Engineer: This site on a CDI immunity protein domain-containing protein from Gammaproteobacteria mixes greasy side chains with acidic ones. How does a nanobody cover the former without burying the latter unpartnered?

Target sequence: MKIEDLAFIASKSNNMERDITEYCEQYLCTPPECLNQLTLHVAENYHTGKYSYEFSDEVVNLVFGHMTDDFILDHTVGNTLPEPAFSIYLAFDSGEYQRRSDADTVCPIKKYTDPEIALILEEYKGT

Starting nanobody: EVQLVESGGGTVQPGGSLRLSCEVSGTDFLLNRLGWDRQAPGKQRELVATINALGLTLYADSVKGRFAISRDKDKNTVYLEMNNLKPEDTAVYYCDVEYYDFSTKRLGDSWGQGTQVTVSS

Backbone model:
């Protein structure tokens, strides 16, 4: 199973726990590491135009739904969530709604999602 | 649920500086995005600056190079340093936080009552 297959499953499913577990067994990684790899893959392909906002947002919304599951939290410390997975989710979430502080013609995706994704990728691609 | 305490507003002359503070308190939450909005008389409320959990910042074009947002994670406090203030910066400034609530497993928002900044000669 490749990371691209996991992204497709996430976009079409309402639960991906088994798929995360299988990916982690295949690549010898932890569930939080899988979520980080998946969301970085989505962010990169969104940034280059290969993935639409809608596809990307569907994937990261399902990922967010799992972030507080026991099989994820068993691999975290304290009151934390996986990063950069959580920040990538928040970047896409910020594009889902119009702000009261913005004019009706403002696109929240262009104003909030796109700059945050670019900044996150700059931080994590250099490592 | 979180509580916010804002401070640092006031009146200054053009070219002056102010520093706004917002202290966030509560239990069982994770601060995701902190920021400042402002609303001038007769204008819509607008985003001024945000800082996310990774420390990445975003500014409105009208304040870039003059304002700086920062956070102190030990105190759960966000700051807005406002330099080279102009009359058009006159507004009520609101602290705005987005957080994750571990008890409800949901995102939440909160904002302060606002603090007045007046720039006049």
């Amino acid at each position: 199973m490749k990371i691209e297959d996991l992204a497709f499953i996430a976009s079409k499913s309402n639960n991906m726990e088994r798929d995360i577990t299988e990916y982690c067994e295949q690549y010898l990684c932890t569930p939080p590491e899988c979520l980080n790899q998946l969301t970085l893959h989505v962010a990169e392909n969104y940034h280059t135009g290969k993935y639409s906002y809608e596809f990307s947002d569907e994937v990261v919304n399902l990922v967010f739904g799992h972030m507080t599951d026991d099989f994820i939290l068993d691999h975290t410390v304290g009151n934390t969530l996986p990063e950069p997975a959580f920040s990538i989710y928040l970047a896409f979430d910020s594009g889902e709604y119009q702000r009261r502080s913005d004019a009706d013609t403002v696109c929240p995706i262009k104003k909030y999602t796109d700059p945050e994704i670019a900044l996150i990728l700059e931080e994590y691609k250099g490592t | 649920e979180v509580q916010l305490v804002e401070s640092g507003g006031g009146t200054v002359q053009p070219g002056g500086s102010l520093r706004l503070s917002c202290e966030v308190s509560g239990t069982d939450f994770l601060l995701n995005r902190l920021g400042w909005d402002r609303q001038a008389p007769g204008k819509q409320r607008e985003l001024v600056a945000t800082i996310n959990a990774l420390g990445l910042t975003l500014y409105a074009d009208s304040v870039k190079g003059r304002f700086a947002i920062s956070r102190d994670k030990d105190k759960n406090t966000v700051y807005l340093e406002m330099n080279n203030l102009k009359p058009e910066d006159t507004a009520v400034y609101y602290c705005d936080v987005e957080y994750y609530d571990f008890s409800t497993k949901r995102l939440g928002d909160s904002w302060g009552q606002g603090t007045q900044v007046t720039v006049s000669s």

Analyst: It starts with CDR1 against target F86 and L90, CDR2 around S87 and I120, and CDR3 spanning F64, L81 and Y89. Numbering is sequential along each chain, with no antibody scheme. Every structure and binding change here is computed, and none is measured at the bench.

Engineer: What does L30Y/N32Y do in CDR1?

Analyst: It is predicted to strengthen binding greatly, and becomes the incumbent. Binder L30 lies against target L81 and F86; tyrosine keeps both, reaches T80 and hydrogen-bonds to E83. Y32 covers F86 and L90, as asparagine does. A ring with a polar tip plausibly suits the mixed surface at position 30, though the mutations aren't tested separately.

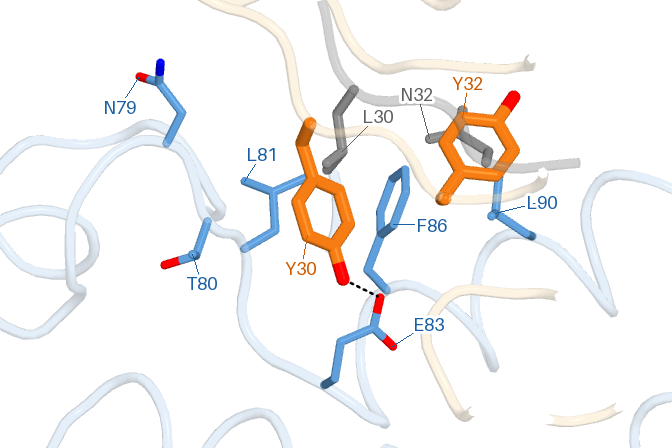
L30Y/N32Y near target L81, E83, F86 and L90, with old side chains gray, new ones orange and target residues blue. Throughout, dashed lines are the polar contacts of just the one model drawn; some don't hold up in repeat predictions, and the text doesn't count them.

Engineer: And D28E/F29I/Y30R/Y32M?

Analyst: Predicted binding weakens sharply. Binder R30 forms a salt bridge with target E83 but gives up the tyrosine's packing on T80, L81 and F86. M32 still covers F86 and L90, while positions 28 and 29 lose their faint touch on N79. The pose also shifts. A charge pair may be poor compensation for the ring.

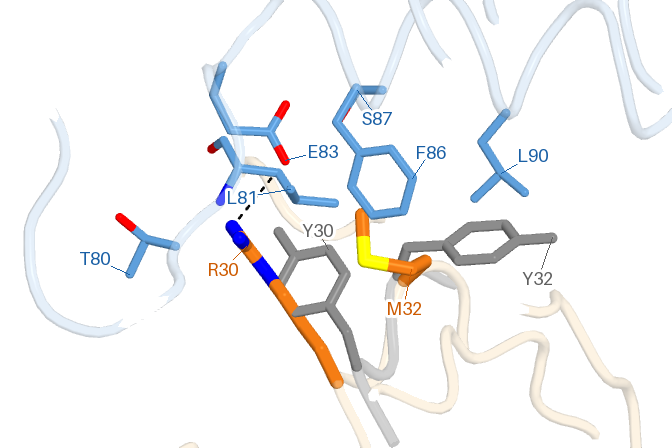
Y30R/Y32M near target L81, E83, F86 and L90, with the old binder laid onto the new pose.

Engineer: What about L54Y/F102D?

Analyst: That mutant is predicted to diminish binding severely. It has no reliable pose, so I can only reason from the incumbent. There, binder L54 in CDR2 nestles among target E83, P84, S87, I120 and Y124, where tyrosine may be too large. F102 in CDR3 lies along N79, T80 and L81, and aspartate would replace that broad nonpolar face with a charge.

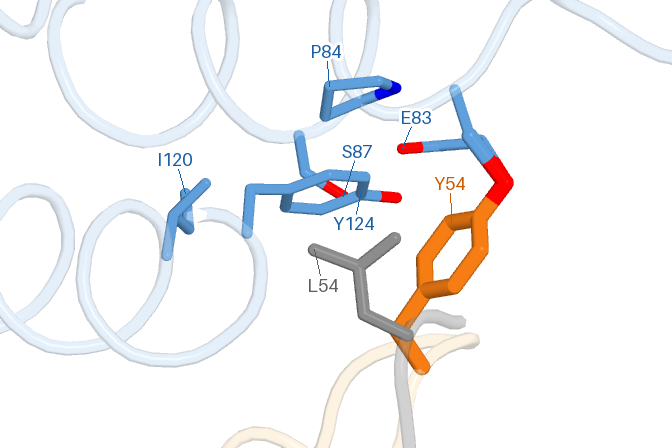
L54Y among target E83, P84, S87, I120 and Y124.

Engineer: How does Y30W/K105S fare?

Analyst: Binding is predicted to weaken greatly. Yet binder W30 keeps the tyrosine's neighbours, including the hydrogen bond to target E83, and binder D28 gains one to N79. Serine at 105 loses only the lysine's glancing contact with T68. The contacts don't explain so large a drop.

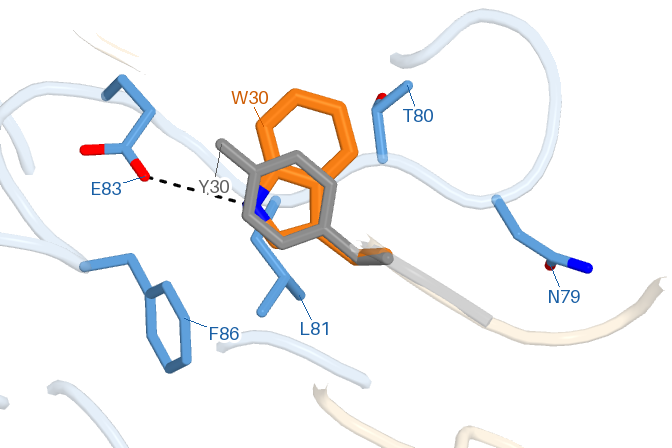
Y30W beside target T80, L81, E83 and F86.

Engineer: Suppose the mutations are Y30F/Y32A/L58N/E98V.

Analyst: They are predicted to diminish binding steeply, and the placement becomes uncertain. Phenylalanine lacks the hydroxyl that binder Y30 offers target E83, and alanine would leave much of F86 and L90 uncovered. Binder L58 and E98 have no stable contacts to lose, so I suspect the CDR1 changes.

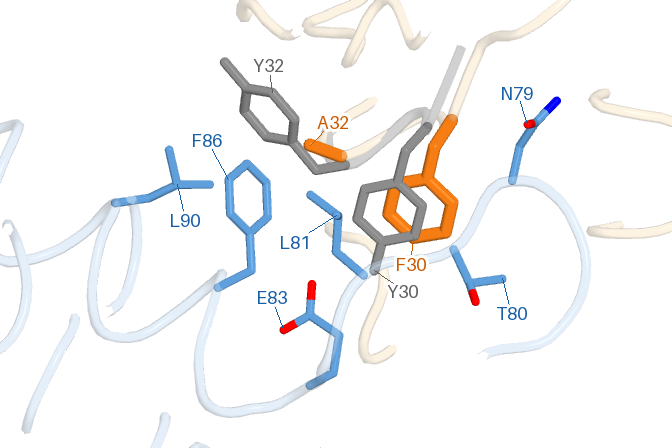
Y30F/Y32A near target E83, F86 and L90, with the mutant laid onto the earlier design's pose.

Engineer: Where does F29H/Y32N/L34M/E98I land?

Analyst: It is predicted to boost binding, and takes over as the incumbent. Restored binder N32 still rests on target F86 and L90, and now hydrogen-bonds to E83 and S87. In CDR3, I98 packs against L90, replacing a glutamate that sits near the like-charged target D93 in the starting design. H29 only grazes N79, as phenylalanine does, and position 34 stays off the target.

Elsewhere, binder R33 gains a hydrogen bond to the L90 backbone, Y100 gains one to T68, and L58 meets L119. Better matching of polar and nonpolar groups is a reasonable reading, but no single mutation can take the credit.

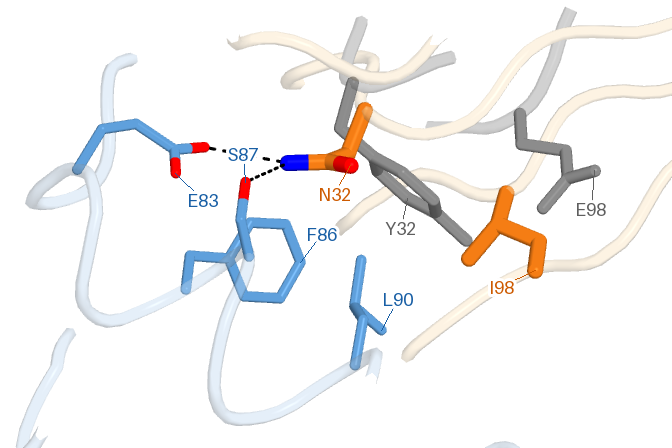
Y32N/E98I with target E83, F86, S87 and L90.

Engineer: From there, what does A53G/L54P/L58Q/Y100W give?

Analyst: Weaker predicted binding. Proline at binder 54 keeps target E83 and Y124 but loses P84, S87 and I120. W100 retains the tyrosine's packing without its hydrogen bond to T68, and position 53 remains marginal. Q58 gains a hydrogen bond to E116, while binder R33 loses both its salt bridge there and its bond to the L90 backbone. Thinner CDR2 packing and a disengaged arginine could both contribute.

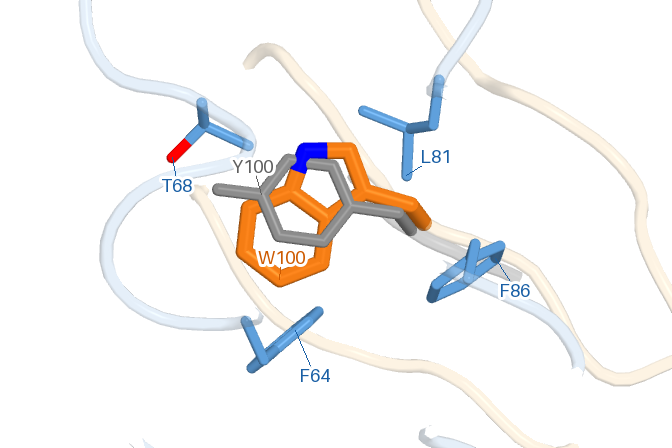
Y100W beside target F64, T68, L81 and F86.

Engineer: And Y30R/R33G?

Analyst: The prediction is that binding weakens drastically, with no trustworthy pose. The incumbent's Y30 spreads over target N79, T80, L81, E83 and F86, and its R33 ties E116 to the binder while hydrogen-bonding to the L90 backbone. Arginine may not replace that ring, and glycine has no side chain to make either link.

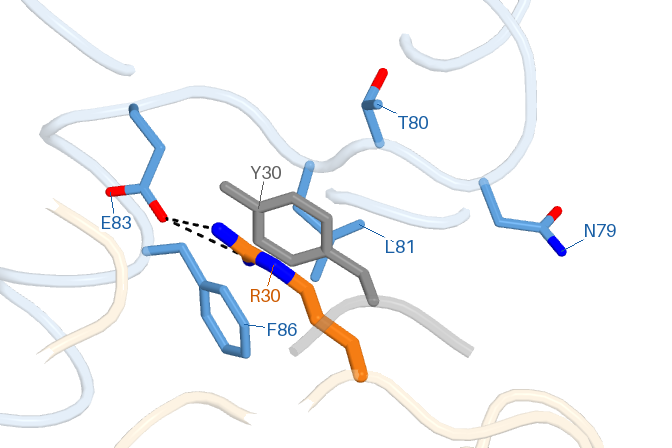
Y30R near target N79, T80, L81, E83 and F86.

Engineer: What happens with Y100L alone?

Analyst: It is predicted to strengthen binding, making this mutant the incumbent. Binder L100 packs against target F64, T68 and L81 just as tyrosine does, without the hydrogen bond to T68, and binder K105 now settles against T68 too. So that bond appears dispensable, and a compact hydrophobic side chain may fit this spot better.

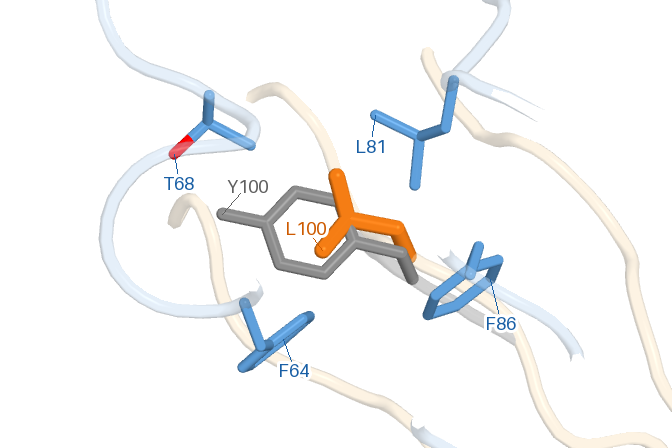
Y100L beside target F64, T68, L81 and F86.

Engineer: How about D28F/Y30F/I98V/L107W?

Analyst: Together they are predicted to diminish binding greatly, leaving no dependable pose. Binder L107 in CDR3 sits among target F64, F86, Y89 and L90, where tryptophan might not fit. F30 cannot donate a side-chain hydrogen bond to E83, and V98 has less reach toward L90. D28 only brushes N79, so its replacement is hard to judge.

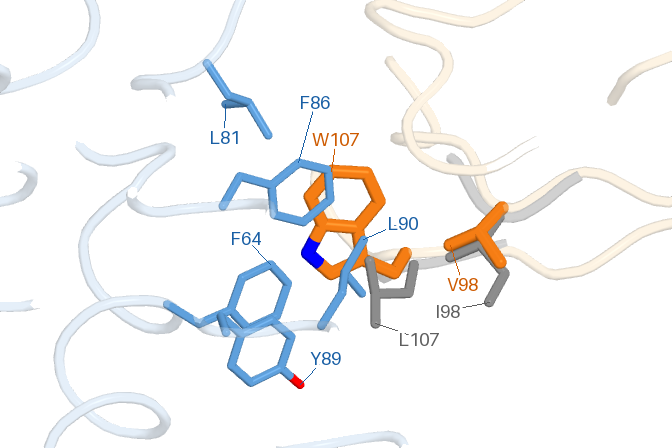
L107W/I98V near target F64, F86, Y89 and L90, with the mutant laid onto the earlier design's pose.

Engineer: What comes of L56F/L107G?

Analyst: Predicted binding diminishes sharply, and the model cannot place this binder with confidence. Glycine would vacate the hydrophobic cluster that binder L107 occupies. In CDR2, L56 leans on target L119 and I120, and a rigid ring could crowd them. Either mutation might be responsible.

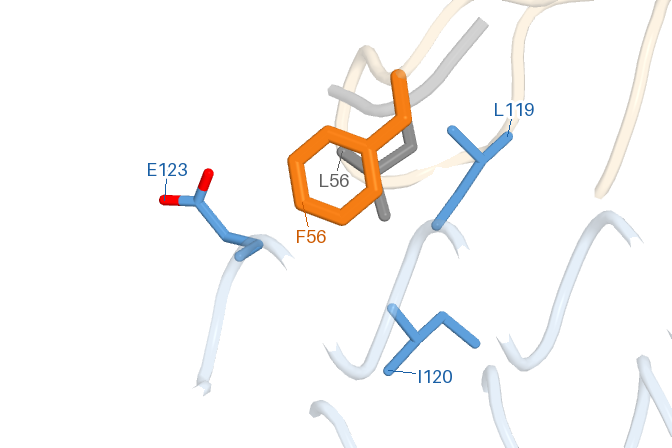
L56F near target L119, I120 and E123.

Engineer: And N52Y/F102S/K105T/L107M?

Analyst: Those are predicted to weaken binding severely, again without a credible pose. Serine would give up binder F102's cover of target L73, N79, T80 and L81. Threonine may be too short for K105's hydrogen bond to the T68 backbone. Methionine keeps 107 hydrophobic but changes its shape, and tyrosine adds bulk where N52 skims S87, E116 and I120.

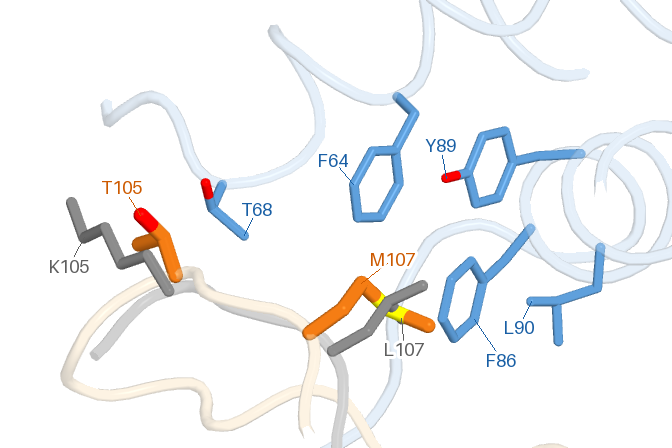
L107M/K105T near target F64, T68, F86, Y89 and L90.

Engineer: What does Y30F/N32P do?

Analyst: It is predicted to diminish binding greatly. Neither new residue holds a steady contact, so their packing on target F86 disappears along with the hydrogen bonds to E83 and S87. Binder I98 and L107 also lose target L90. Both side chains lack hydrogen-bond donors, and proline may additionally distort CDR1.

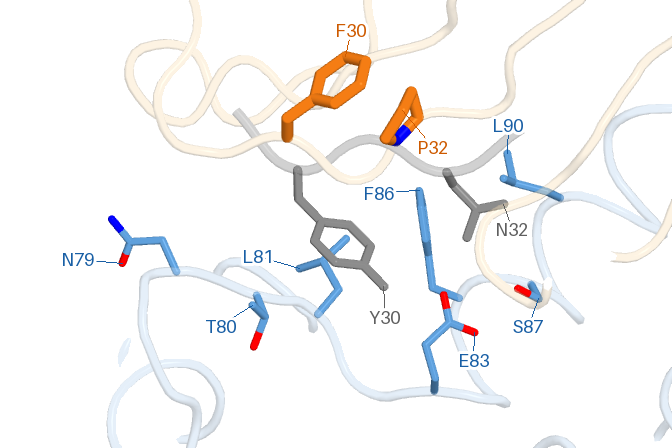
Y30F/N32P near target L81, E83, F86, S87 and L90.

Engineer: How does D28N/L100V compare?

Analyst: Predicted binding is essentially unchanged, so the incumbent stays. Binder N28 turns a faint contact with target N79 into a hydrogen bond. V100 keeps F64 and L81 and trades T68 for F86. Binder K105 gains a salt bridge with D70 and framework Q44 touches target R100, while L107 loses Y89. Gains and losses may cancel.

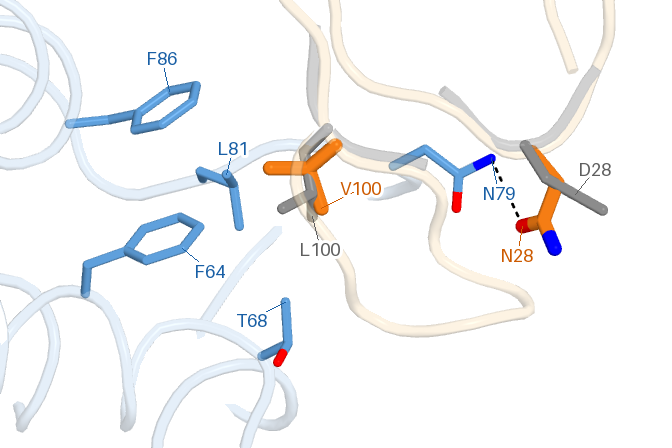
L100V/D28N with target F64, T68, N79, L81 and F86.

Engineer: And L107P by itself?

Analyst: That single mutation is predicted to weaken binding greatly. Binder P107 retains target F64 but loses F86, Y89 and L90. Proline probably cannot reach across the cluster as leucine does, and it may also constrain the CDR3 backbone.

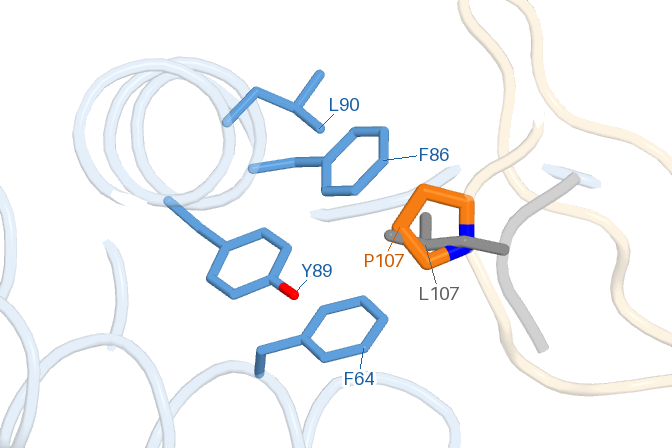
L107P beside target F64, F86, Y89 and L90.

Engineer: Which design is best overall?

Analyst: The incumbent, which carries F29H/L30Y/L34M/E98I/Y100L relative to the start, with position 32 back at asparagine. It is predicted to bind far more strongly than the starting nanobody, and its interface is modelled with confidence.

Final sequence: EVQLVESGGGTVQPGGSLRLSCEVSGTDHYLNRMGWDRQAPGKQRELVATINALGLTLYADSVKGRFAISRDKDKNTVYLEMNNLKPEDTAVYYCDVIYLDFSTKRLGDSWGQGTQVTVSS

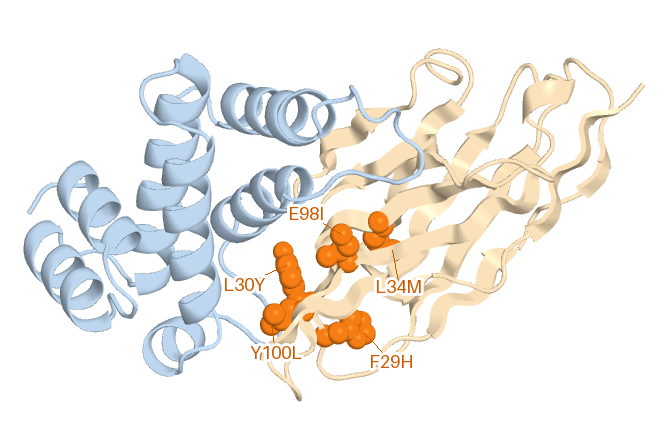
The final complex, with the target pale blue, the binder pale orange and side chains that differ from the start as orange spheres.

Engineer: So what does this target want from a binder?

Analyst: The predictions favor nonpolar packing with well-placed hydrogen bonds at its edges. In CDR3, that means leucine at 107 among target F64, F86, Y89 and L90, and leucine rather than tyrosine at 100. Those positions have the clearest evidence, from single mutations. Binder I98 covers L90, F102 covers the stretch around L81, and K105 reaches T68.

In CDR1 they favor tyrosine at 30, covering L81 and F86 while bonding to E83, asparagine at 32 for E83 and S87, and arginine at 33 for E116. In CDR2, leucines at 54 and 56 meet the surface around I120.

They disfavor proline at 107 and, less certainly because other mutations come along, proline at 32 or 54, replacing Y30, stripping R33 or L107 to glycine, small polar residues at 102, and rings at 54, 56 or 107. An added salt bridge or hydrogen bond doesn't ensure stronger predicted binding, particularly when packing is lost with it.